# Side-chain preferences of an antibody Fv modelled against a Gardnerella protein

## The starting design and its interface

The starting design was an antibody Fv directed at a bacterial SCP orthologue domain-containing protein from Gardnerella. Structures and outcomes all came from computational prediction, and binding was never measured. Residues are numbered sequentially along each chain.

Target sequence: MTVIREKDISRGKKSFKLWEDKAKSYMQTSSNLQSINSNAIGISKNDEAMAVRYSLYVLENNVPGGSVEVRVAPWGAVKILKGPISDPHNLTPPDVIELNPDVWLRLACGITFWEDEKEFGNISAVGERDNLSDFLPLDTGI

Starting design: VH: EVKLLESGGGLVKPGGSLKLSCTASGIPIDRRGMSWVRQIPEKRLEWVASIIVFDKIHYPDSVAGRFTISRDNVRNILYLQMSSLRSEDTALYYCARVFYFAYWGQGTLVTVSS VL: DIVMTQAAFSNPVTLGTSASISCRSTKSVLDSNGKNLLYWYLQKPGQSPQLLIYQASKRFSGVPNRFSSSGSGTDFTLRISRVEAEDVGVYYCAQDIQYPPTFGGGTKLEIK

Predicted starting complex, target first:
Amino acid sequence: MTVIREKDISRGKKSFKLWEDKAKSYMQTSSNLQSINSNAIGISKNDEAMAVRYSLYVLENNVPGGSVEVRVAPWGAVKILKGPISDPHNLTPPDVIELNPDVWLRLACGITFWEDEKEFGNISAVGERDNLSDFLPLDTGI
Amino acid sequence: EVKLLESGGGLVKPGGSLKLSCTASGIPIDRRGMSWVRQIPEKRLEWVASIIVFDKIHYPDSVAGRFTISRDNVRNILYLQMSSLRSEDTALYYCARVFYFAYWGQGTLVTVSS
Amino acid sequence: DIVMTQAAFSNPVTLGTSASISCRSTKSVLDSNGKNLLYWYLQKPGQSPQLLIYQASKRFSGVPNRFSSSGSGTDFTLRISRVEAEDVGVYYCAQDIQYPPTFGGGTKLEIK
């Protein structure tokens, strides 16, 4: 199961760039980076969904594997990171990270940082591999 | 543990200049939102500068053109360069994280007086 | 600018009883996702401000559950149940829905 169909990747990239551009423009009027969300910046649900799916696709390609599931409900989820050498058959269930679309998109664009969003309860993480800060922001080539 | 420590305050005459420093530890300030907030004794807290992600910088009209916020990411130090100082700039100056203003230093006192 | 208004003093309270501190803004601080961008800080004597409540209702890490906040839009109340001597200080509300972020004038908590 793929998080984004190959035919939709170009549209996803455009939606992610649109979200990023609108968010950066919004920062001219708001001092609170945590208030940046699709509604506030004028992004449709369809564009939010495509931006999330595309950015999760980028994360999956950057950090392939199956040891951590990153869920951004309701739009999508990916599995990333190779399992430990001690579990070569991947028999252990993945660790789970869950966060809302706006939180994910802020992190992916580099607007906010992992430790800050987690400190304020915006990231649910279960398991040992509960920090994606080394892989953020995403380099989307945009 | 996040810790912020301001320095560089002192007595200065109107029209003078002063540079404040805020040394941060426990978190890198590179790319993160940082602010200066001042407090006139027994009066309101007043935001006076922010530098946030993508090097976006904001000032209120009361200090625009006179104050410059900057940072040294290697030394992890935030600066506030103040010029054309006025008596109404007399205050205790705090550095703080932009993220909900959740972390504050202890402040450094700036007194502008003849 | 959004003006945040607080009374300068609370009604004096006896230790162990409840206190309430009000905050009013000149413009709604409710964002498009239904979150109130309203914060409460305590400044104890001789100290810098410390965050108590963010997004109008969420307690910051380490803040006792006897602190709570309610309200929406323009009117907010911080409630302290079972007031302790260490709660003495000045309480500030603040908004950051728009530039400039602004703070109330502070309410001094008084103990009988």

Heavy-chain CDR-H2 covered a largely hydrophobic patch formed by target M27, L33 and I111. CDR-H3 lay against target Q34 and a helix bearing D116, E119 and F120, with neighbouring light-chain residues also enclosing F120. Light-chain CDR-L1 and CDR-L3 followed the polar stretch from target T29 to A40.

Each variant was compared with the template, the best design at that point. Mutations came in pairs, so their individual effects could only be inferred.

## The light-chain loops and the heavy-chain contact surface

Variant 1 combined light-chain D96G and Q98K in CDR-L3 and was predicted to be neutral. G96 lost the aspartate's hydrogen bond to target N32 but kept a backbone bond to target S31, which K98 also bonded through its backbone. Such bonds need no particular side chain, which may explain the tolerance.

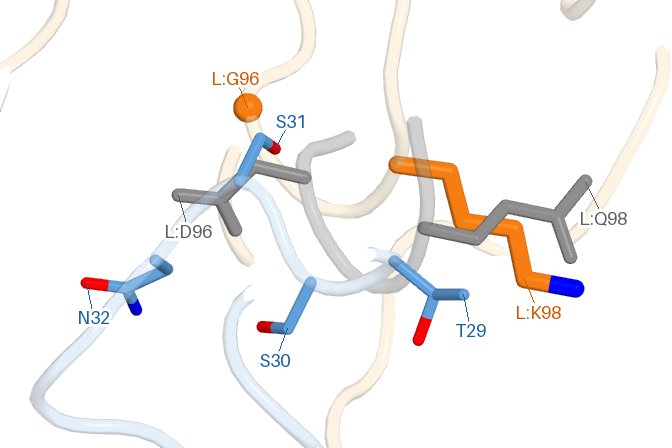
Light-chain D96G and Q98K near target S31 and N32, with old side chains in gray, new ones in orange and target residues in blue. The close-ups each come from a single predicted structure, whose polar contacts are dashed; the description keeps to bonds found in a majority of the models.

With heavy-chain V53I and Y103W, variant 2 was a poorer predicted binder. I53 still met target M27, but it and heavy-chain F54 both lost target I111. W103 lay against target E119 and F120 without the tyrosine's hydrogen bond to E119. Either loss could have outweighed the added bulk.

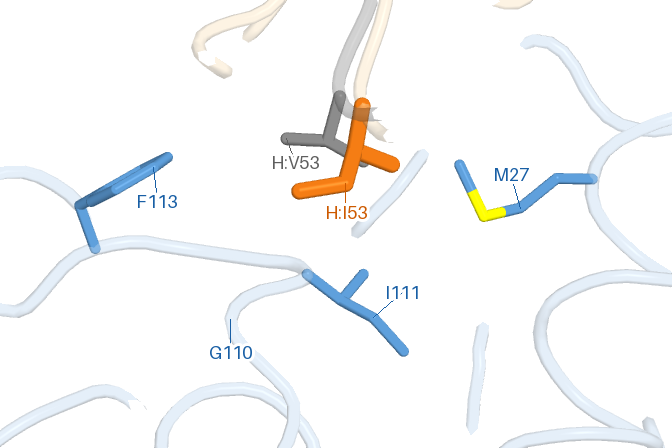
Heavy-chain V53I with target M27, G110, I111 and F113.

Light-chain S32D and Y99R, in variant 3, left predicted affinity about level. D32 exchanged the serine's hydrogen bonds to target N37 and A40 for a backbone bond to N39. R99 gave up the ring's contact with target S30 and S31 but bonded to the backbone of Q28 and T29, a plausible compensation.

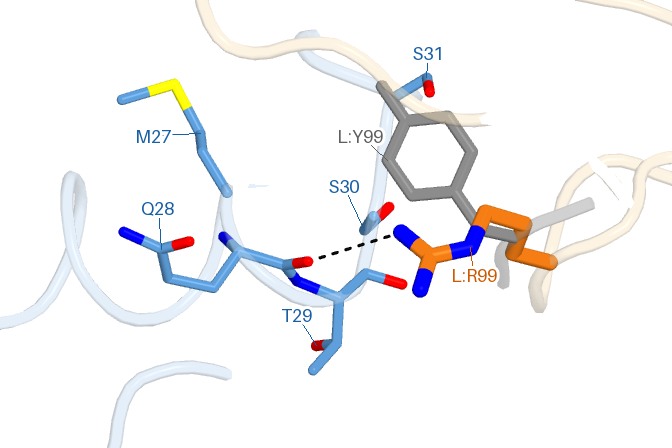
Light-chain Y99R beside target residues M27 to S31.

Predicted affinity fell sharply in variant 4, which carried heavy-chain I52P and F99G. No reliable binding arrangement emerged. In the template, I52 had rested on target M27 and L33, and F99 on target Q34, T112, D116 and F120. Glycine removed that ring entirely, while proline may have distorted CDR-H2.

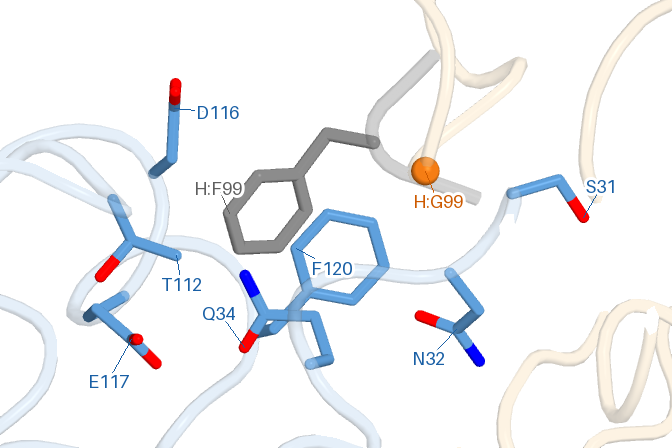
Heavy-chain F99G with target Q34, T112, D116 and F120.

Variant 5 paired light-chain S32M with Y54Q, a combination expected to hurt. M32 touched target A40 but made none of the serine's hydrogen bonds. The framework residue Q54 stayed against target F120 yet lost the tyrosine's bond to its backbone. Since position 32 accepted aspartate in variant 3, the aromatic ring and hydroxyl of Y54 were plausibly the costlier loss.

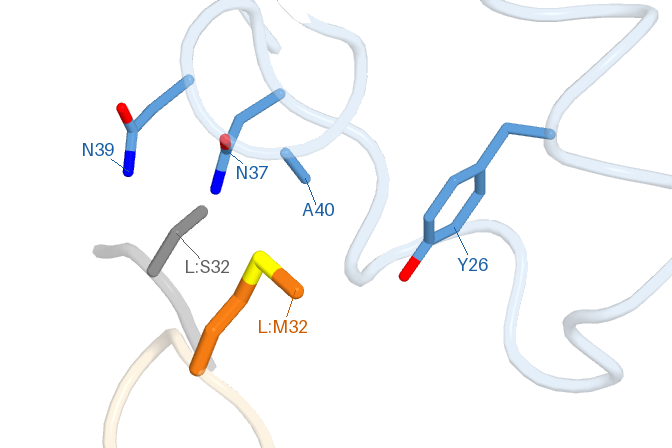
Light-chain S32M near target N37, N39 and A40.

Heavy-chain V53Y and F99G made variant 6 a much poorer predicted binder. The complex could not be modelled with confidence. Sharing F99G with variant 4 cast suspicion on the glycine, although tyrosine might also have crowded the space V53 occupied between target M27 and I111.

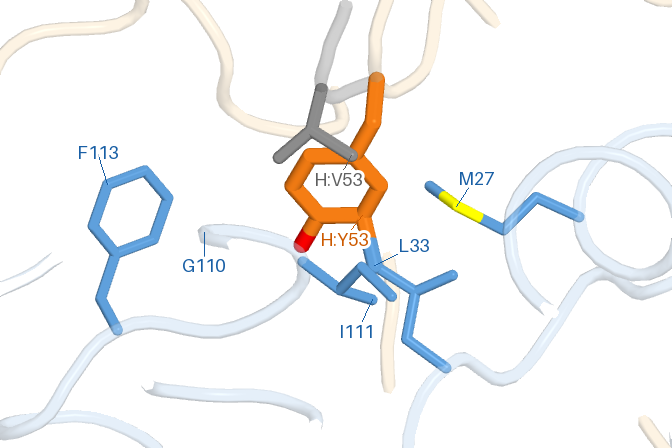
Heavy-chain V53Y with target M27, L33, I111 and F113.

For variant 7, heavy-chain H58T and light-chain N33Q were predicted to make little difference. T58 lost the histidine's hydrogen bond to the target M27 backbone, and Q33 kept the bond to target N37 but not those to N39 and D102. A new salt bridge between heavy-chain R97 and target E115 may have offset these losses.

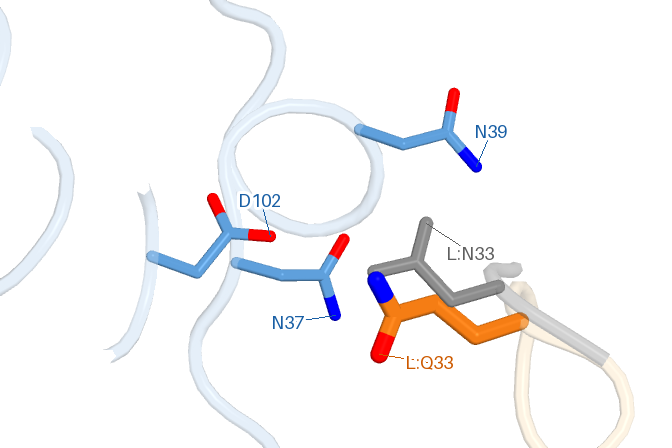
Light-chain N33Q near target N37, N39 and D102.

## CDR-H1, CDR-H3 and the acidic helix

Variant 8 introduced heavy-chain R32K and F99H, and predicted affinity rose. R32 had leaned on target F113, whereas K32 formed salt bridges with target E115 and D116. H99 held no persistent contact, and heavy-chain Y100 replaced Y103 as the hydrogen-bond partner of target E119. Charge pairing was a possible source of the gain, while histidine may have preserved bulk that glycine lacked. This variant became the template.

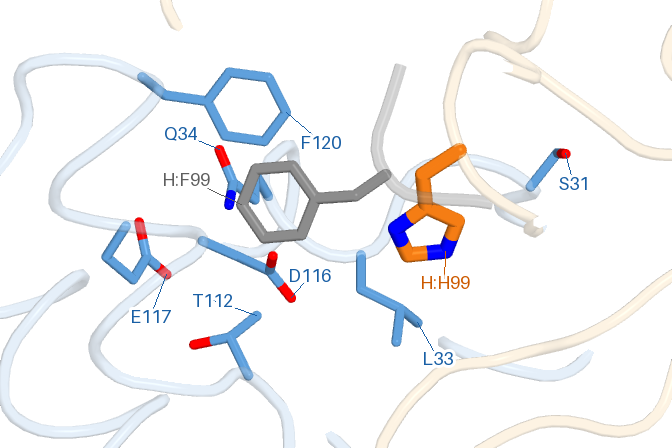
Heavy-chain F99H with target Q34, T112, D116 and F120.

## Around the hydrophobic patch and the polar stretch

Heavy-chain K56R and light-chain S32A were predicted to be neutral in variant 9. R56 moved from target M27 to K24, hydrogen-bonding to its backbone. A32 lost the serine's bond to target N37 and settled against N39 and A40, suggesting that the hydroxyl was dispensable.

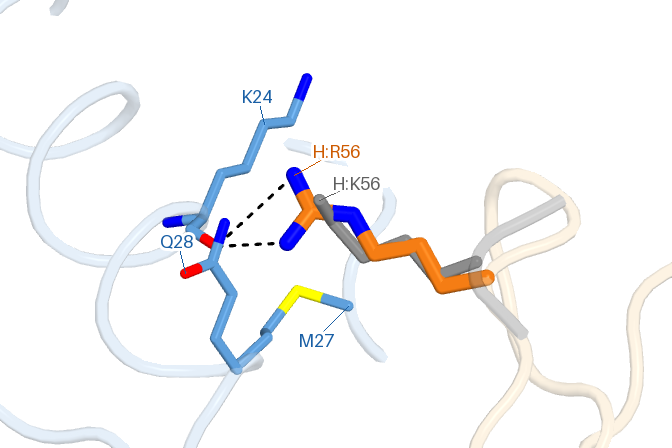
Heavy-chain K56R near target K24, M27 and Q28.

Variant 10, with light-chain L37F and Y99D, was neither a better nor a poorer predicted binder. The larger F37 contacted target Q34 and S35 in place of N32. D99 lost target T29 but hydrogen-bonded to S31. This small polar loop thus appeared to accept tyrosine, arginine or aspartate opposite it.

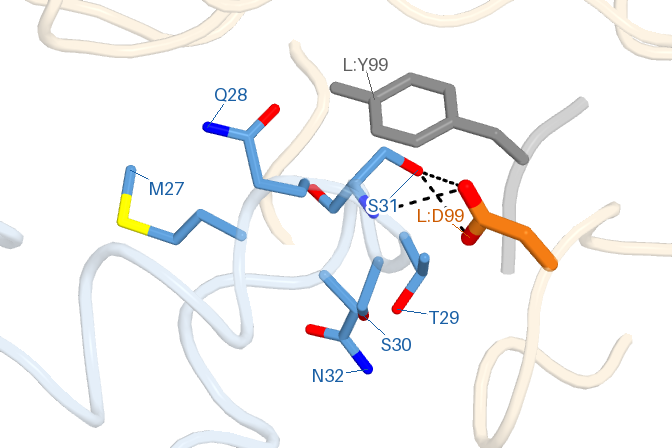
Light-chain Y99D beside target residues T29 to N32.

In variant 11, heavy-chain F54L and light-chain F60G were predicted to be deleterious. L54 retained target K24 and M27 but no longer reached G110 and I111. Light-chain F60 had only grazed target E119 in this template, and glycine made no lasting contact, so the shorter reach of leucine seemed the likelier cause.

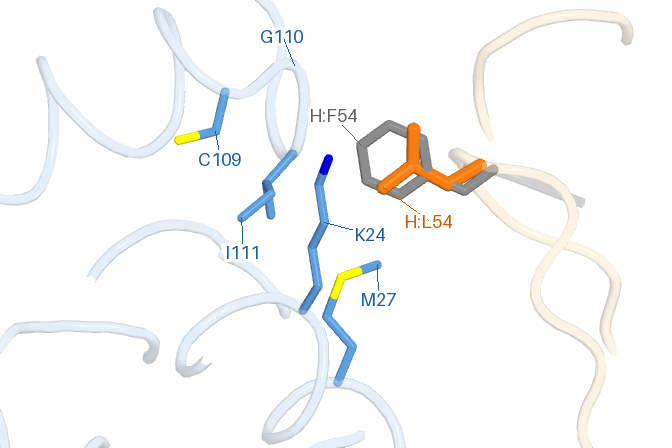
Heavy-chain F54L with target K24, M27, G110 and I111.

Light-chain S32D and D96S, in variant 12, were expected to hurt severely. D32 lost the serine's hydrogen bond to target N37, and S96 replaced the aspartate's bonds to target N32 with a backbone bond to S31. Both S32D and removal of D96 had been tolerated in other pairings on the earlier template. The contacts did not explain so large a drop.

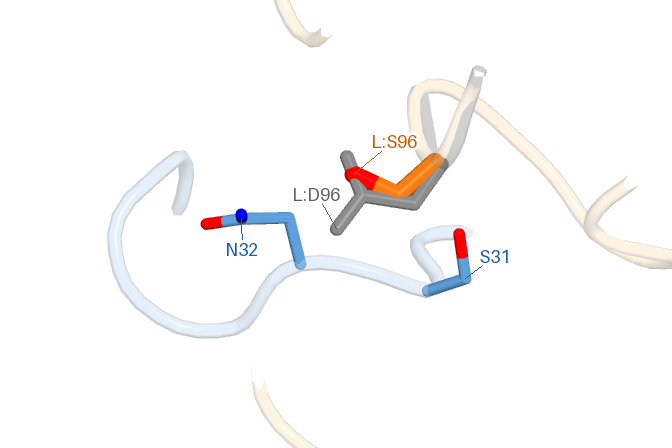
Light-chain D96S near target S31 and N32.

Predicted affinity held steady in variant 13, which combined heavy-chain Y100R with light-chain I97L. R100 turned the tyrosine's hydrogen bond with target E119 into a salt bridge and stayed against F120, apparently filling both roles. L97, like the isoleucine, only skimmed the target loop around S30.

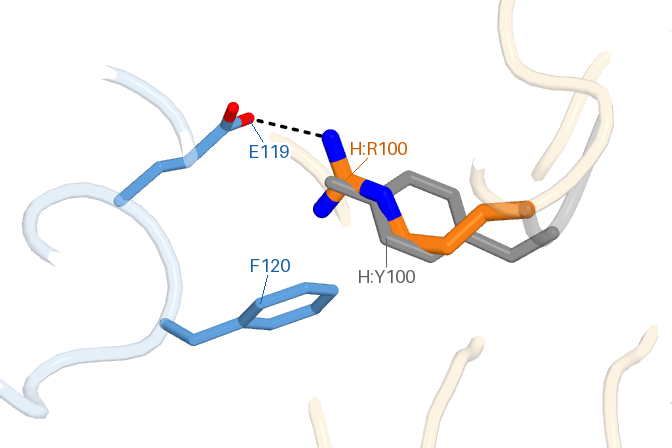
Heavy-chain Y100R with target E119 and F120.

## CDR-H2 and target M27

Heavy-chain V53P and K56M made variant 14 a better predicted binder. V53 had contacted target I111 and F113 in the template, whereas P53 nestled among M27, L33 and I111. M56 kept target M27 and added K24, and heavy-chain V98 gained target L33. Proline may have fitted the patch more closely, while methionine removed a positive charge near target K24. This variant became the template, retaining R32K and F99H.

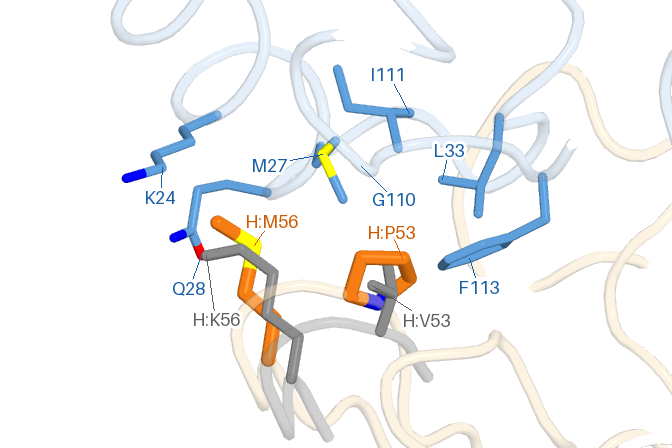
Heavy-chain V53P and K56M with target K24, M27, L33 and I111.

Variant 15 carried heavy-chain I52N and light-chain Q98D, and predicted affinity fell. N52 lost target L33 and scarcely reached M27, while heavy-chain P53 and H58 also lost their hold on M27. D98 lacked the glutamine's backbone bond to target S31. A polar amide probably suited the hydrophobic patch poorly.

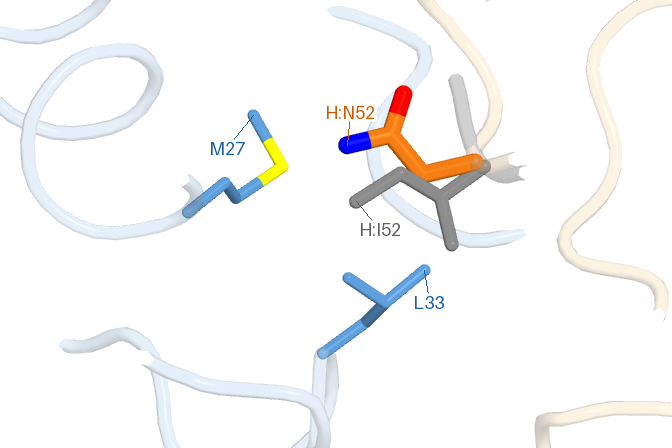
Heavy-chain I52N near target M27 and L33.

With heavy-chain F54E and Y103M, variant 16 was predicted to bind less well. E54 formed a salt bridge with target K24 but lost M27 and I111, and M103 lost the tyrosine's contacts with target E119. An exposed charge pair seemed a poor substitute for hydrophobic contact, though both mutations may have contributed.

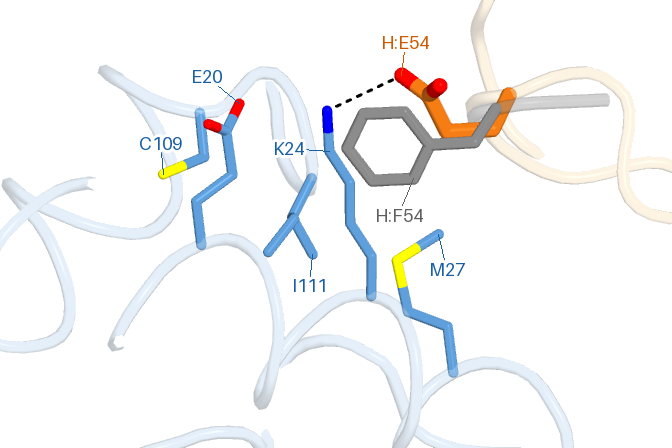
Heavy-chain F54E with target K24, M27 and I111.

## The resulting design and the target's preferences

Variant 14 was the best design overall, with a confidently modelled interface and much higher predicted affinity than the start. It carried heavy-chain R32K, V53P, K56M and F99H, with the light chain unchanged. In its model, H99 hydrogen-bonded to target Q34 and touched D116 and F120. K32 lay against target F113 without its earlier salt bridges, leaving the reason for variant 8's gain uncertain.

Final design: VH: EVKLLESGGGLVKPGGSLKLSCTASGIPIDRKGMSWVRQIPEKRLEWVASIIPFDMIHYPDSVAGRFTISRDNVRNILYLQMSSLRSEDTALYYCARVHYFAYWGQGTLVTVSS VL: DIVMTQAAFSNPVTLGTSASISCRSTKSVLDSNGKNLLYWYLQKPGQSPQLLIYQASKRFSGVPNRFSSSGSGTDFTLRISRVEAEDVGVYYCAQDIQYPPTFGGGTKLEIK

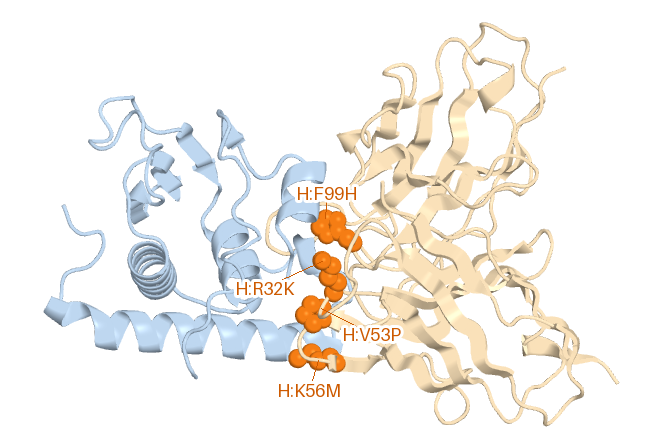
The final complex, with the target in pale blue, the binder in pale orange and side chains that differ from the start as orange spheres.

The predictions favored a closely fitted, nonpolar CDR-H2 over target M27, L33 and I111: isoleucine at heavy-chain 52, compact proline at 53, phenylalanine at 54 and methionine at 56. Around target D116, E119 and F120, they favored keeping the heavy-chain R97 salt bridge, a ring at heavy-chain 99, and tyrosines at heavy-chain 103 and light-chain 54. Heavy-chain 32 was best as lysine, paired with H99, and heavy-chain 100 accepted tyrosine or arginine. The light-chain loops facing the polar stretch tolerated varied side chains but yielded no predicted gain.

The predictions argued against glycine at heavy-chain 99, proline or asparagine at heavy-chain 52, larger residues at heavy-chain 53, loss of the ring at heavy-chain 54, and light-chain S32D together with D96S. Each of these cautions rested on paired mutations.